User: An arginine on a strand of this histidine phosphatase family protein hydrogen-bonds to the backbone of three residues near the end of a minibinder. What surrounds it?

The target is MTPTRFFLIRHAIVEPSARVVMYGDMDVAICSLAMAQESAAYAWLAARLPPGARWFHSPLSRTRATAEAIFAAGYGPAEPEVEPRFAEQHLGQWQGVTHEEMTRLLTEPAHPFWPHSAFERPPGGESLQDVIGRVGPALEEMAERLEGMDVVVVAHGGSIRAAVAHAMGLDPHQAFQLSVKNLSLTRLERHGAHWRVGSVNEEPPPGAAA

The starting binder is DSNPRYVRFVTRKLKERHPGIDASKFDDLLDQLEAGDDADDVLEKLKDVMGGAGISPKQLQEEIYDIFAENVF

Predicted starting complex, target first:
């Protein structure tokens, strides 16, 4: 049986004004200047992604804008569907707060690689475990409905970590050990009832301008 | 009054991003945090380390924003 193949792409970098705060699931805009400077990365993605794939993006505009840039960079037209379960982690009361001020709101022990615990649930928001709890079922449902197809999802650092955590049975602490950079490619495969991770955080070649 | 976990995270990430800066300068700061030194004092020393390498306070702040963007969102 042909596996269902998932190609997860983290959206492009956001506007500088959004980078000064914890933005989570706030609908912040792509940095147009960075996008123009990253043409080689979009061309790399366009060439690497399978033609004729089923496309999805999260409800957040930065994921749609990233998908459209890939289409324009040589992939060609596609008609993405919105998959709400791939939205970024809702950071509750941390959203809109500067990174330094956010550290004063923390109640759990820190992660070795992050300023906060992977287990923390911001007041009014989600923990990473909550994100796994919505992304995992989304992956299962999509893999059954789209069996044997190639699927591209443009999403976020948190939701992509959650996808890998679901596939491998990782807890949130282990998921925070994964690096998932902007415009990176992560590949998951569904073989019958089993997940296989093809790659995590594939990066475009450095420095190639058009 | 900076949180030690904020200063530790930023110091480690700046060390990774700047292999041309003497690693012992970052390791000394991390040791001071481990020993319970005041995080604001360590952060000021970190700014001095970066300034000595030609990285202005403005450039440093932009790097810190990029670090958080790369590792959270």
């Amino acid at each position: 049986m042909t596996p269902t193949r998932f190609f997860l792409i983290r959206h492009a970098i956001v506007e500088p004004s959004a980078r000064v705060v914890m933005y989570g699931d706030m609908d912040v805009a792509i940095c147009s200047l960075a996008m123009a400077q990253e043409s080689a990365a979009y061309a790399w993605l366009a060439a690497r992604l399978p033609p004729g794939a089923r496309w999805f993006h999260s409800p957040l505009s930065r994921t749609r804008a990233t998908a459209e840039a890939i289409f324009a960079a040589g992939y060609g037209p596609a008609e993405p569907e919105v998959e709400p379960r791939f939205a970024e982690q809702h950071l509750g009361q941390w959203q809109g707060v500067t990174h330094e001020e956010m550290t004063r709101l923390l109640t759990e022990p820190a992660h070795p690689f992050w300023p906060h615990s992977a287990f923390e649930r911001p007041p009014g928001g989600e923990s990473l475990q909550d994100v796994i709890g919505r992304v995992g079922p989304a992956l299962e449902e999509m893999a059954e409905r789209l069996e044997g197809m190639d699927v591209v999802v443009v999403a976020h650092g948190g939701s992509i970590r959650a996808a890998v955590a679901h596939a491998m049975g990782l807890d949130p602490h282990q998921a925070f050990q994964l690096s998932v950079k902007n415009l990176s490619l992560t590949r998951l495969e569904r073989h019958g009832a089993h997940w296989r991770v093809g790659s995590v955080n594939e990066e475009p070649p450095p420095g190639a301008a058009a | 009054d900076s949180n030690p976990r904020y200063v530790r995270f930023v110091t480690r990430k700046l060390k990774e991003r700047h292999p041309g800066i003497d690693a012992s300068k970052f390791d000394d700061l991390l040791d001071q945090l481990e020993a319970g030194d005041d995080a604001d004092d360590v952060l000021e020393k970190l700014k001095d380390v970066m300034g000595g390498a030609g990285i202005s306070p403005k450039q440093l702040q932009e790097e810190i924003y990029d670090i958080f963007a790369e590792n959270v969102f």

Reply: That is target Arg10, which holds binder Ala69, Glu70 and Phe73. The binder's fourth helix and tail also meet the target from Arg19 to Gly24, while its first helix lies against the target's His99 helix and Trp114 loop. All structures and outcomes here are computed, so a prediction rather than an experiment decides how each mutant compares with the parent sequence, the best design up to that point.

User: What about glutamine in place of both Phe9 and Ala69?

Reply: Phe9 rests on target Phe113, Trp114 and Pro115, and Ala69 bonds through its backbone to target Arg10. The mutant ranks lower and is dropped. It has no reliable pose to inspect, but a polar amide probably suits that hydrophobic loop less than a ring does.

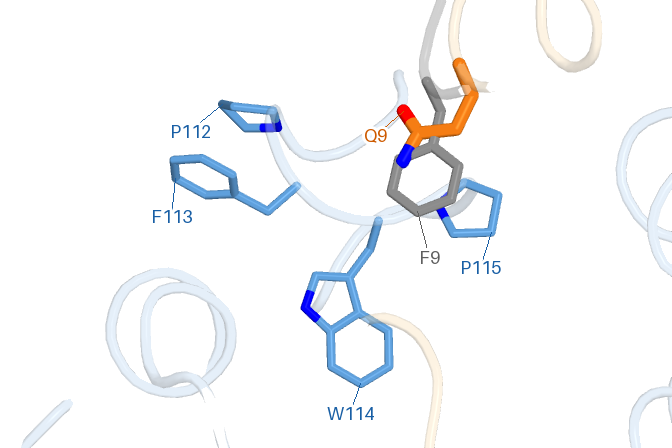
Glutamine in place of Phe9 near target Phe113, Trp114 and Pro115, with the old side chain gray, the new one orange and target residues blue. Only one of the repeated predictions is pictured each time, with dashes for its possible hydrogen bonds; the discussion ignores those that don't recur across predictions.

User: And lysine in place of Arg5, with threonine in place of Phe68?

Reply: Arg5 lies against target Leu106, Ala110 and Pro115 and bonds to the backbone of Glu108; Phe68 touches target His99. The predicted loss is large. The binder cannot be placed with confidence, so contacts do not show which mutation is responsible.

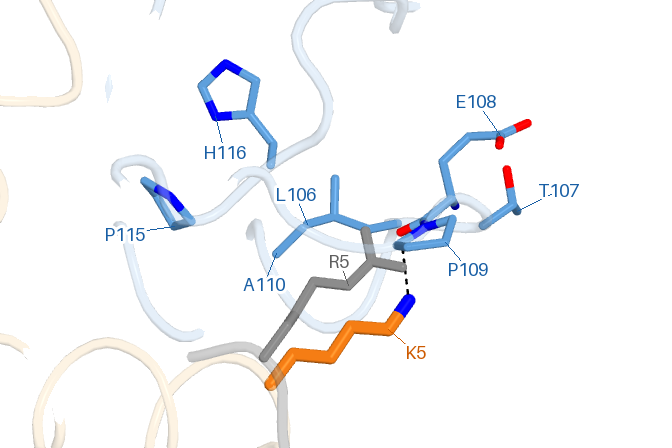
Lysine in place of Arg5, near target Leu106, Glu108 and Ala110.

User: How does methionine in place of Tyr65 fare, with valine in place of Asn71?

Reply: Tyr65 covers target Arg19 and Val20, while Asn71 only grazes target Trp114 and Arg161. The ranking hardly moves, and the parent sequence stays. Met65 keeps both partners and Val71 settles against target Trp114, suggesting that position 65 needs no ring.

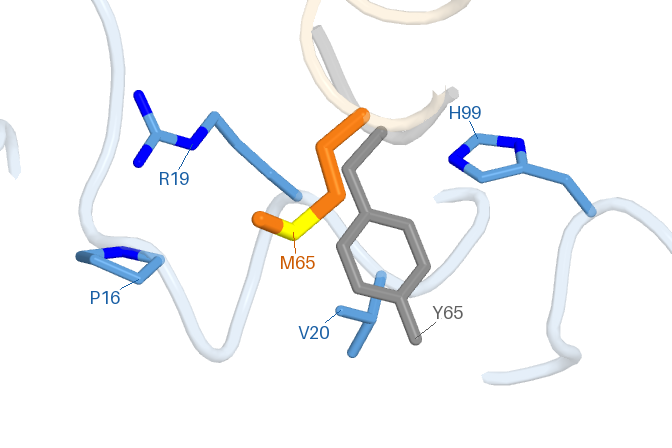
Methionine in place of Tyr65, near target Arg19 and Val20.

User: Glycine in place of Asp1, and isoleucine in place of Glu70?

Reply: Both old residues hydrogen-bond through their backbones, Asp1 to target Arg104 and Glu70 to target Arg10. The pair is predicted to be harmless, but is not kept. Both bonds survive, presumably because they need no particular side chain, and Ile70 adds contact with target Ile13.

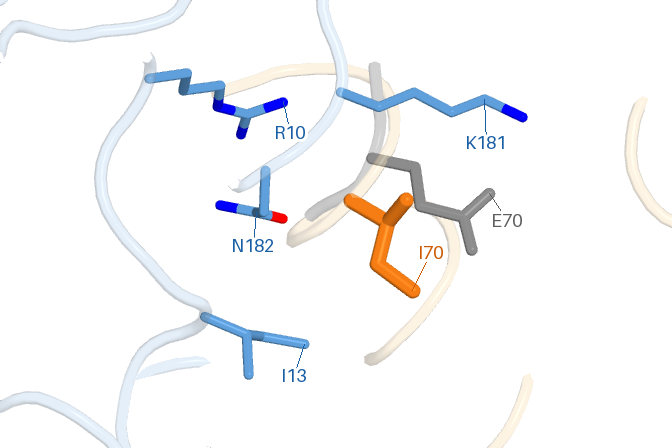
Isoleucine in place of Glu70, near target Arg10 and Ile13.

User: What about glutamate in place of Asn71, with glutamine in place of Phe73?

Reply: Asn71 is at the fringe, while the terminal Phe73 lies against target Met22, Tyr23, Gly24 and Leu91. The modelled interaction gets much stronger, and this mutant becomes the parent sequence. Gln73 keeps the bond to target Arg10, still touches Met22 and Tyr23, and hydrogen-bonds to the target backbone at Val21, Tyr23 and Gly24. Glu71 only brushes target Trp114, Arg161 and Lys181. Binder Ala69 also reaches target Ile13, and binder Val72 target Pro115. The amide plausibly satisfies backbone groups that a phenyl ring cannot, though both mutations may contribute.

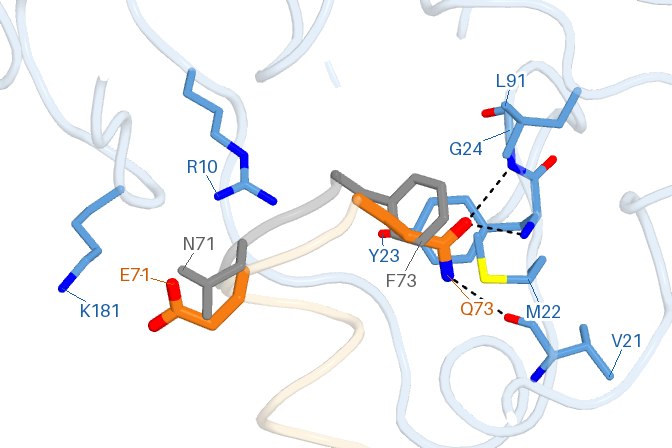
Glutamine in place of Phe73 and glutamate in place of Asn71, near target Val21 to Gly24 and Lys181.

User: And glutamine in place of Phe68, with tyrosine in place of Gln73?

Reply: Phe68 leans on target His99, and Gln73 makes those three bonds to the target loop. This mutant ranks far worse. Gln68 still meets target His99, but Tyr73 trades the loop bonds for one to target His116 and contact with Met22, Glu88, Gln89 and Leu91. Binder Val72 leaves target Pro115. The new contacts apparently cannot replace the lost amide, the lost ring, or both.

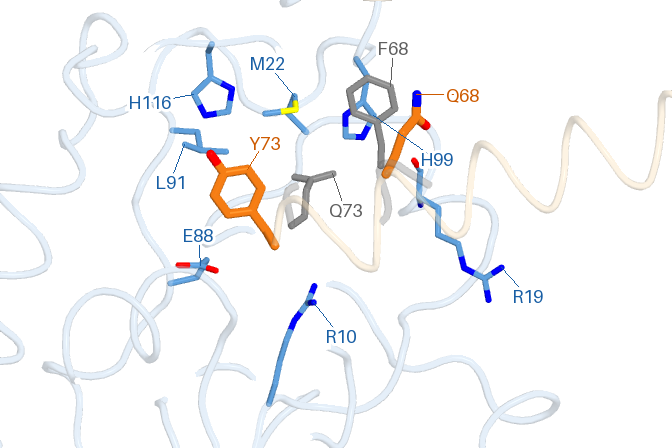
Tyrosine in place of Gln73 and glutamine in place of Phe68, near target Met22, His99 and His116.

User: Serine in place of Tyr6, and arginine in place of Phe68?

Reply: Both rings touch target His99, and Tyr6 also covers target Glu100 and Thr103. The result is a large predicted loss, with no dependable pose. Removing both rings probably strips away the broad surface that fits this target helix.

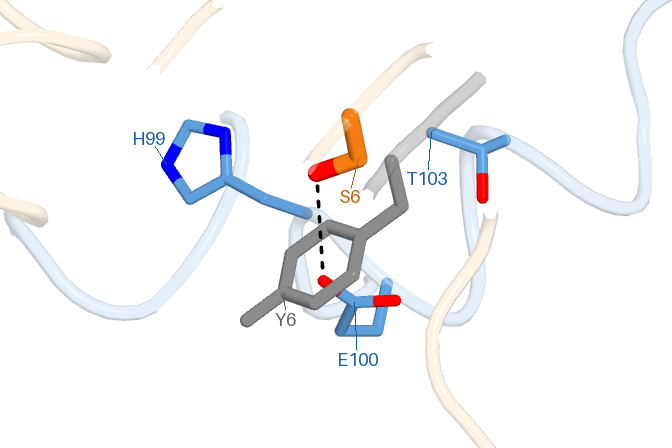
Serine in place of Tyr6, near target His99, Glu100 and Thr103.

User: What happens with asparagine in place of Tyr65 and arginine in place of Glu70?

Reply: Tyr65 sits on target Arg19 and Val20, and Glu70's backbone bonds to target Arg10. The mutant ranks higher, so both mutations are carried forward. Asn65 touches only target Arg19. Arg70 keeps the backbone bond and lies against target Ile13, which binder Ala69 releases. Removing a negative charge may help, but the contacts offer no clear explanation.

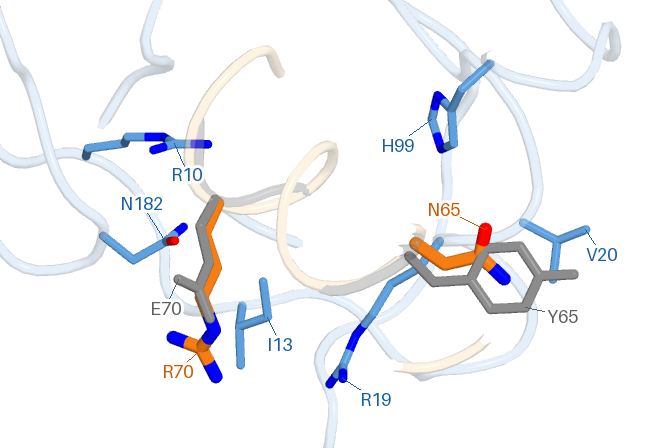
Arginine in place of Glu70 and asparagine in place of Tyr65, near target Arg10, Ile13 and Arg19.

User: Proline in place of Arg12, with valine in place of Phe68?

Reply: In this parent sequence Arg12 skims target Pro112, and Phe68 spans target His99 and Pro115. The modelled interaction gets weaker. Pro12 has no lasting contact and Val68 reaches only target His99. Binder Gln73 loses its bond to target Gly24, though Glu71 gains one to target Arg161. Valine may be too short, and proline may disturb the first helix.

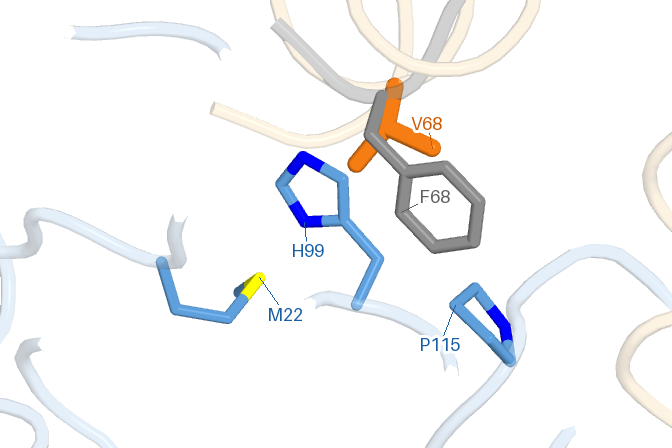
Valine in place of Phe68, near target Met22, His99 and Pro115.

User: And glutamate in place of Arg70, with phenylalanine in place of Gln73?

Reply: Arg70 touches target Ile13, and Gln73 bonds to the target loop. Restoring the starting residues is predicted to be harmful. Glu70 retains the contact with target Ile13, and both backbones still hold Arg10, but Phe73 rests on target Met22 and Leu91 without the loop bonds. Their loss is a likely cause, although the charge reversal could also matter.

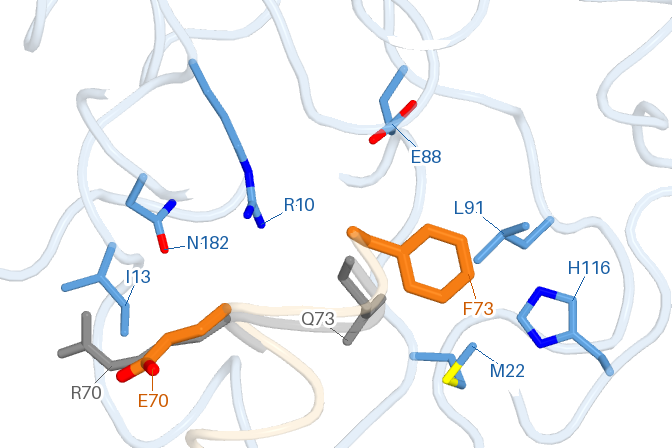
Phenylalanine in place of Gln73 and glutamate in place of Arg70, near target Arg10, Ile13, Met22 and Leu91.

User: How about tyrosine in place of Asn65 and asparagine in place of Gln73?

Reply: Asn65 meets target Arg19; Gln73 bonds to target Arg10 and the loop. The mutant ranks about level and is not adopted. Tyr65 regains target Val20. The shorter Asn73 keeps bonds to target Val21 and Tyr23 but misses Gly24 and Arg10, while binder Val72 picks up target Met22. Either amide seems to serve.

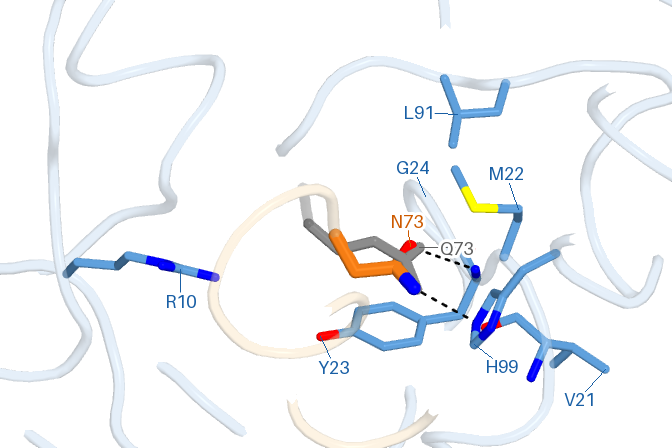
Asparagine in place of Gln73, near target Arg10 and Val21 to Gly24.

User: Alanine in place of both Tyr6 and Phe68?

Reply: Together the rings cover target His99, Glu100, Thr103 and Pro115. The modelled interaction gets far weaker. Ala6 now touches target Pro115, and Ala68 only His99. The binder's first three residues lose their bonds to target Arg104, Glu100 and Thr103, and its Lys13 approaches the like-charged target Lys181. Without that bulk, the binder appears to shift.

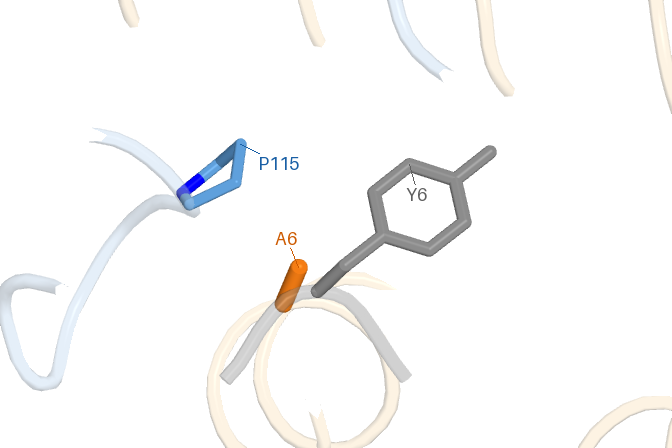
Alanine in place of Tyr6 near target Pro115, with the old binder laid onto the new pose.

User: What about tryptophan in place of Phe68, with asparagine in place of Gln73?

Reply: Phe68 bridges target His99 and Pro115, and Gln73 has its three loop bonds. The predicted effect is roughly neutral, leaving the parent sequence unchanged. Trp68 keeps both partners and adds target Met22, Met102 and Thr103, while Asn73 again makes two loop bonds. There seems to be room for a larger ring.

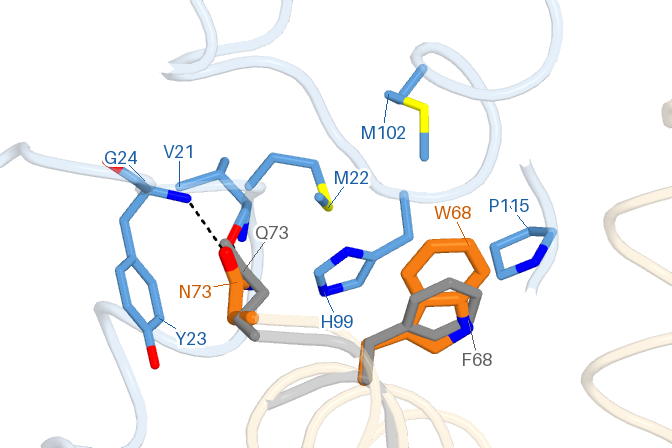
Asparagine in place of Gln73 and tryptophan in place of Phe68, near target Met22, His99, Met102 and Pro115.

User: And alanine in place of both Arg5 and Glu44?

Reply: Arg5 now lies along target Leu106, Pro109 and Ala110 and bonds to the backbone of Glu108. Glu44, in the binder's third helix, has no consistent target contact. This is a predicted gain, and both alanines join the parent sequence. Ala5 merely grazes target Ala110, Trp114 and Pro115, and Ala44 remains out of contact, so the contacts do not explain it. Alanine might stabilize the binder's helices.

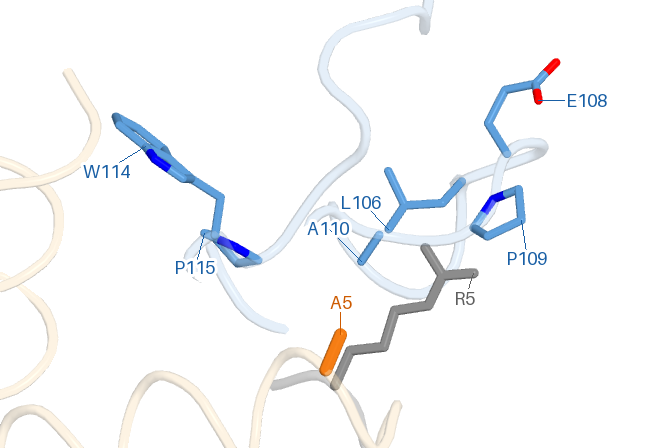
Alanine in place of Arg5, near target Leu106, Glu108 and Ala110.

User: Arginine in place of both Leu43 and Phe68?

Reply: Leu43 just reaches target Glu100, and Phe68 rests on target His99 and Pro115. The mutant ranks far lower. Arg43 finds no stable partner. Arg68 keeps target His99 and bonds to the backbone of Arg19, but misses Pro115, and binder Ser2 and Asn3 lose their bonds. Charge may suit the ring's site poorly, and losing the leucine may unsettle the binder's fold.

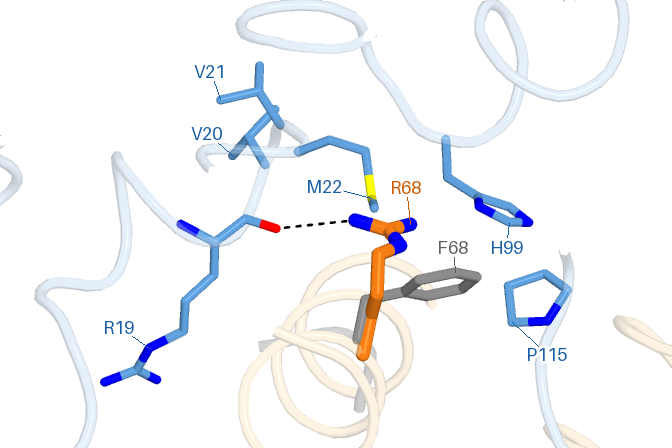
Arginine in place of Phe68, near target Arg19, His99 and Pro115.

User: Tyrosine in place of Asn65, with histidine in place of Phe68?

Reply: Asn65 currently touches target Arg19 and Val20, and Phe68 target His99 and Pro115. The pair brings a predicted loss. Tyr65 keeps the same partners, while His68 holds only target His99. A smaller, more polar ring probably fills the space less well.

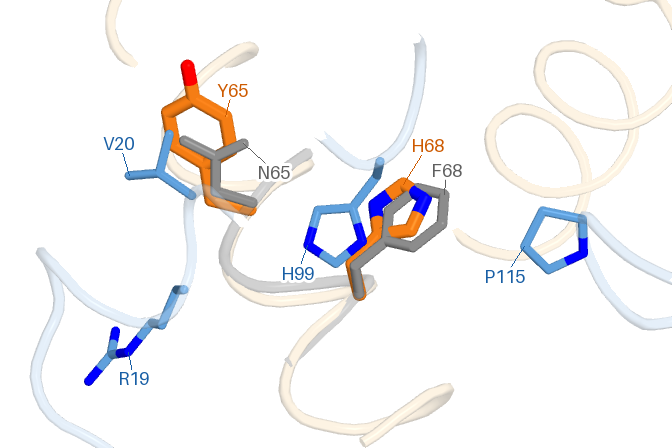
Tyrosine in place of Asn65 and histidine in place of Phe68, near target Arg19, Val20, His99 and Pro115.

User: What about tryptophan in place of Phe68 and glutamate in place of Arg70?

Reply: Phe68 spans target His99 and Pro115. Arg70 bonds to target Arg10, touches Ile13 and sits near the like-charged Arg19. This mutant ranks worse. Both new residues keep the packing, and the backbone bond remains, so contacts give little explanation. Since tryptophan is tolerated in another mutant and both returns to Glu70 rank lower, glutamate is the likelier cause.

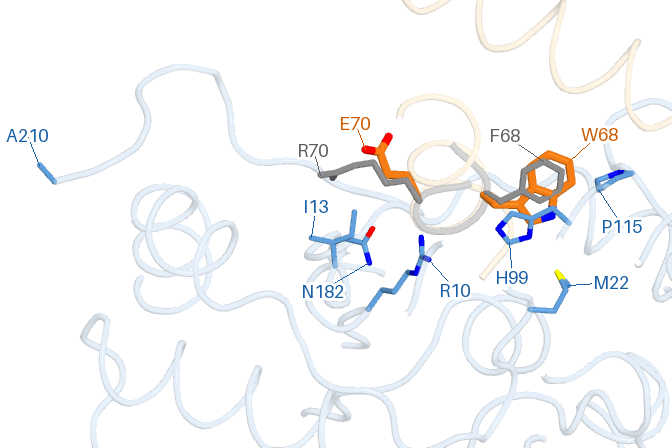
Glutamate in place of Arg70 and tryptophan in place of Phe68, near target Arg10, Ile13, His99 and Pro115.

User: Which design ranks highest overall?

Reply: The one carrying Ala5, Ala44, Asn65, Arg70, Glu71 and Gln73. It ranks far above the start, and its confidently predicted interface includes a salt bridge from Glu71 to target Lys181.

Its sequence is DSNPAYVRFVTRKLKERHPGIDASKFDDLLDQLEAGDDADDVLAKLKDVMGGAGISPKQLQEEINDIFAREVQ

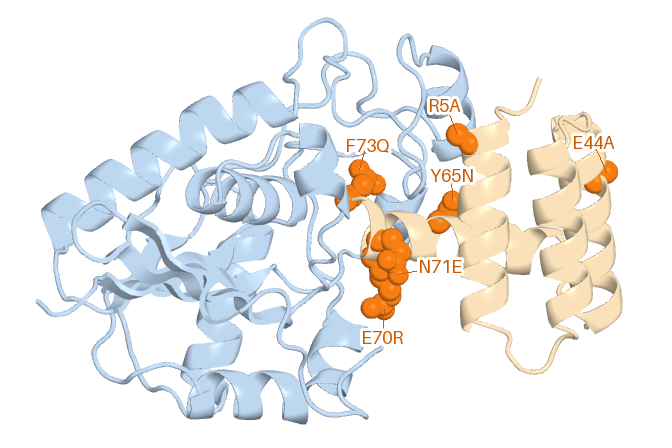
The whole final complex, with the target pale blue, the binder pale orange and side chains that differ from the start as orange spheres.

User: So what does this target want from a binder?

Reply: The predictions favor an amide at binder position 73, glutamine or asparagine, that hydrogen-bonds to the target backbone around Val21 and Tyr23. They also favor a large hydrophobic ring at 68, phenylalanine or possibly tryptophan, spanning target His99 and Pro115. On the first helix, the preferred designs keep Tyr6 against the target's His99 helix and Phe9 against its Trp114 loop.

Target Arg10 is held by the binder's backbone at 69, 70 and 73, with arginine apparently preferable to glutamate at 70. Position 65 is permissive, and alanine suffices at 5. Binder Asp66 pairs with target Arg19, and binder Val72 rests on target Trp114 and Pro115, though neither is varied.

Because the mutations come in pairs, each preference is an inference. The predictions argue against aromatic residues at 73, small or polar residues at 68, removing the rings at 6 and 9, and probably proline within the first helix.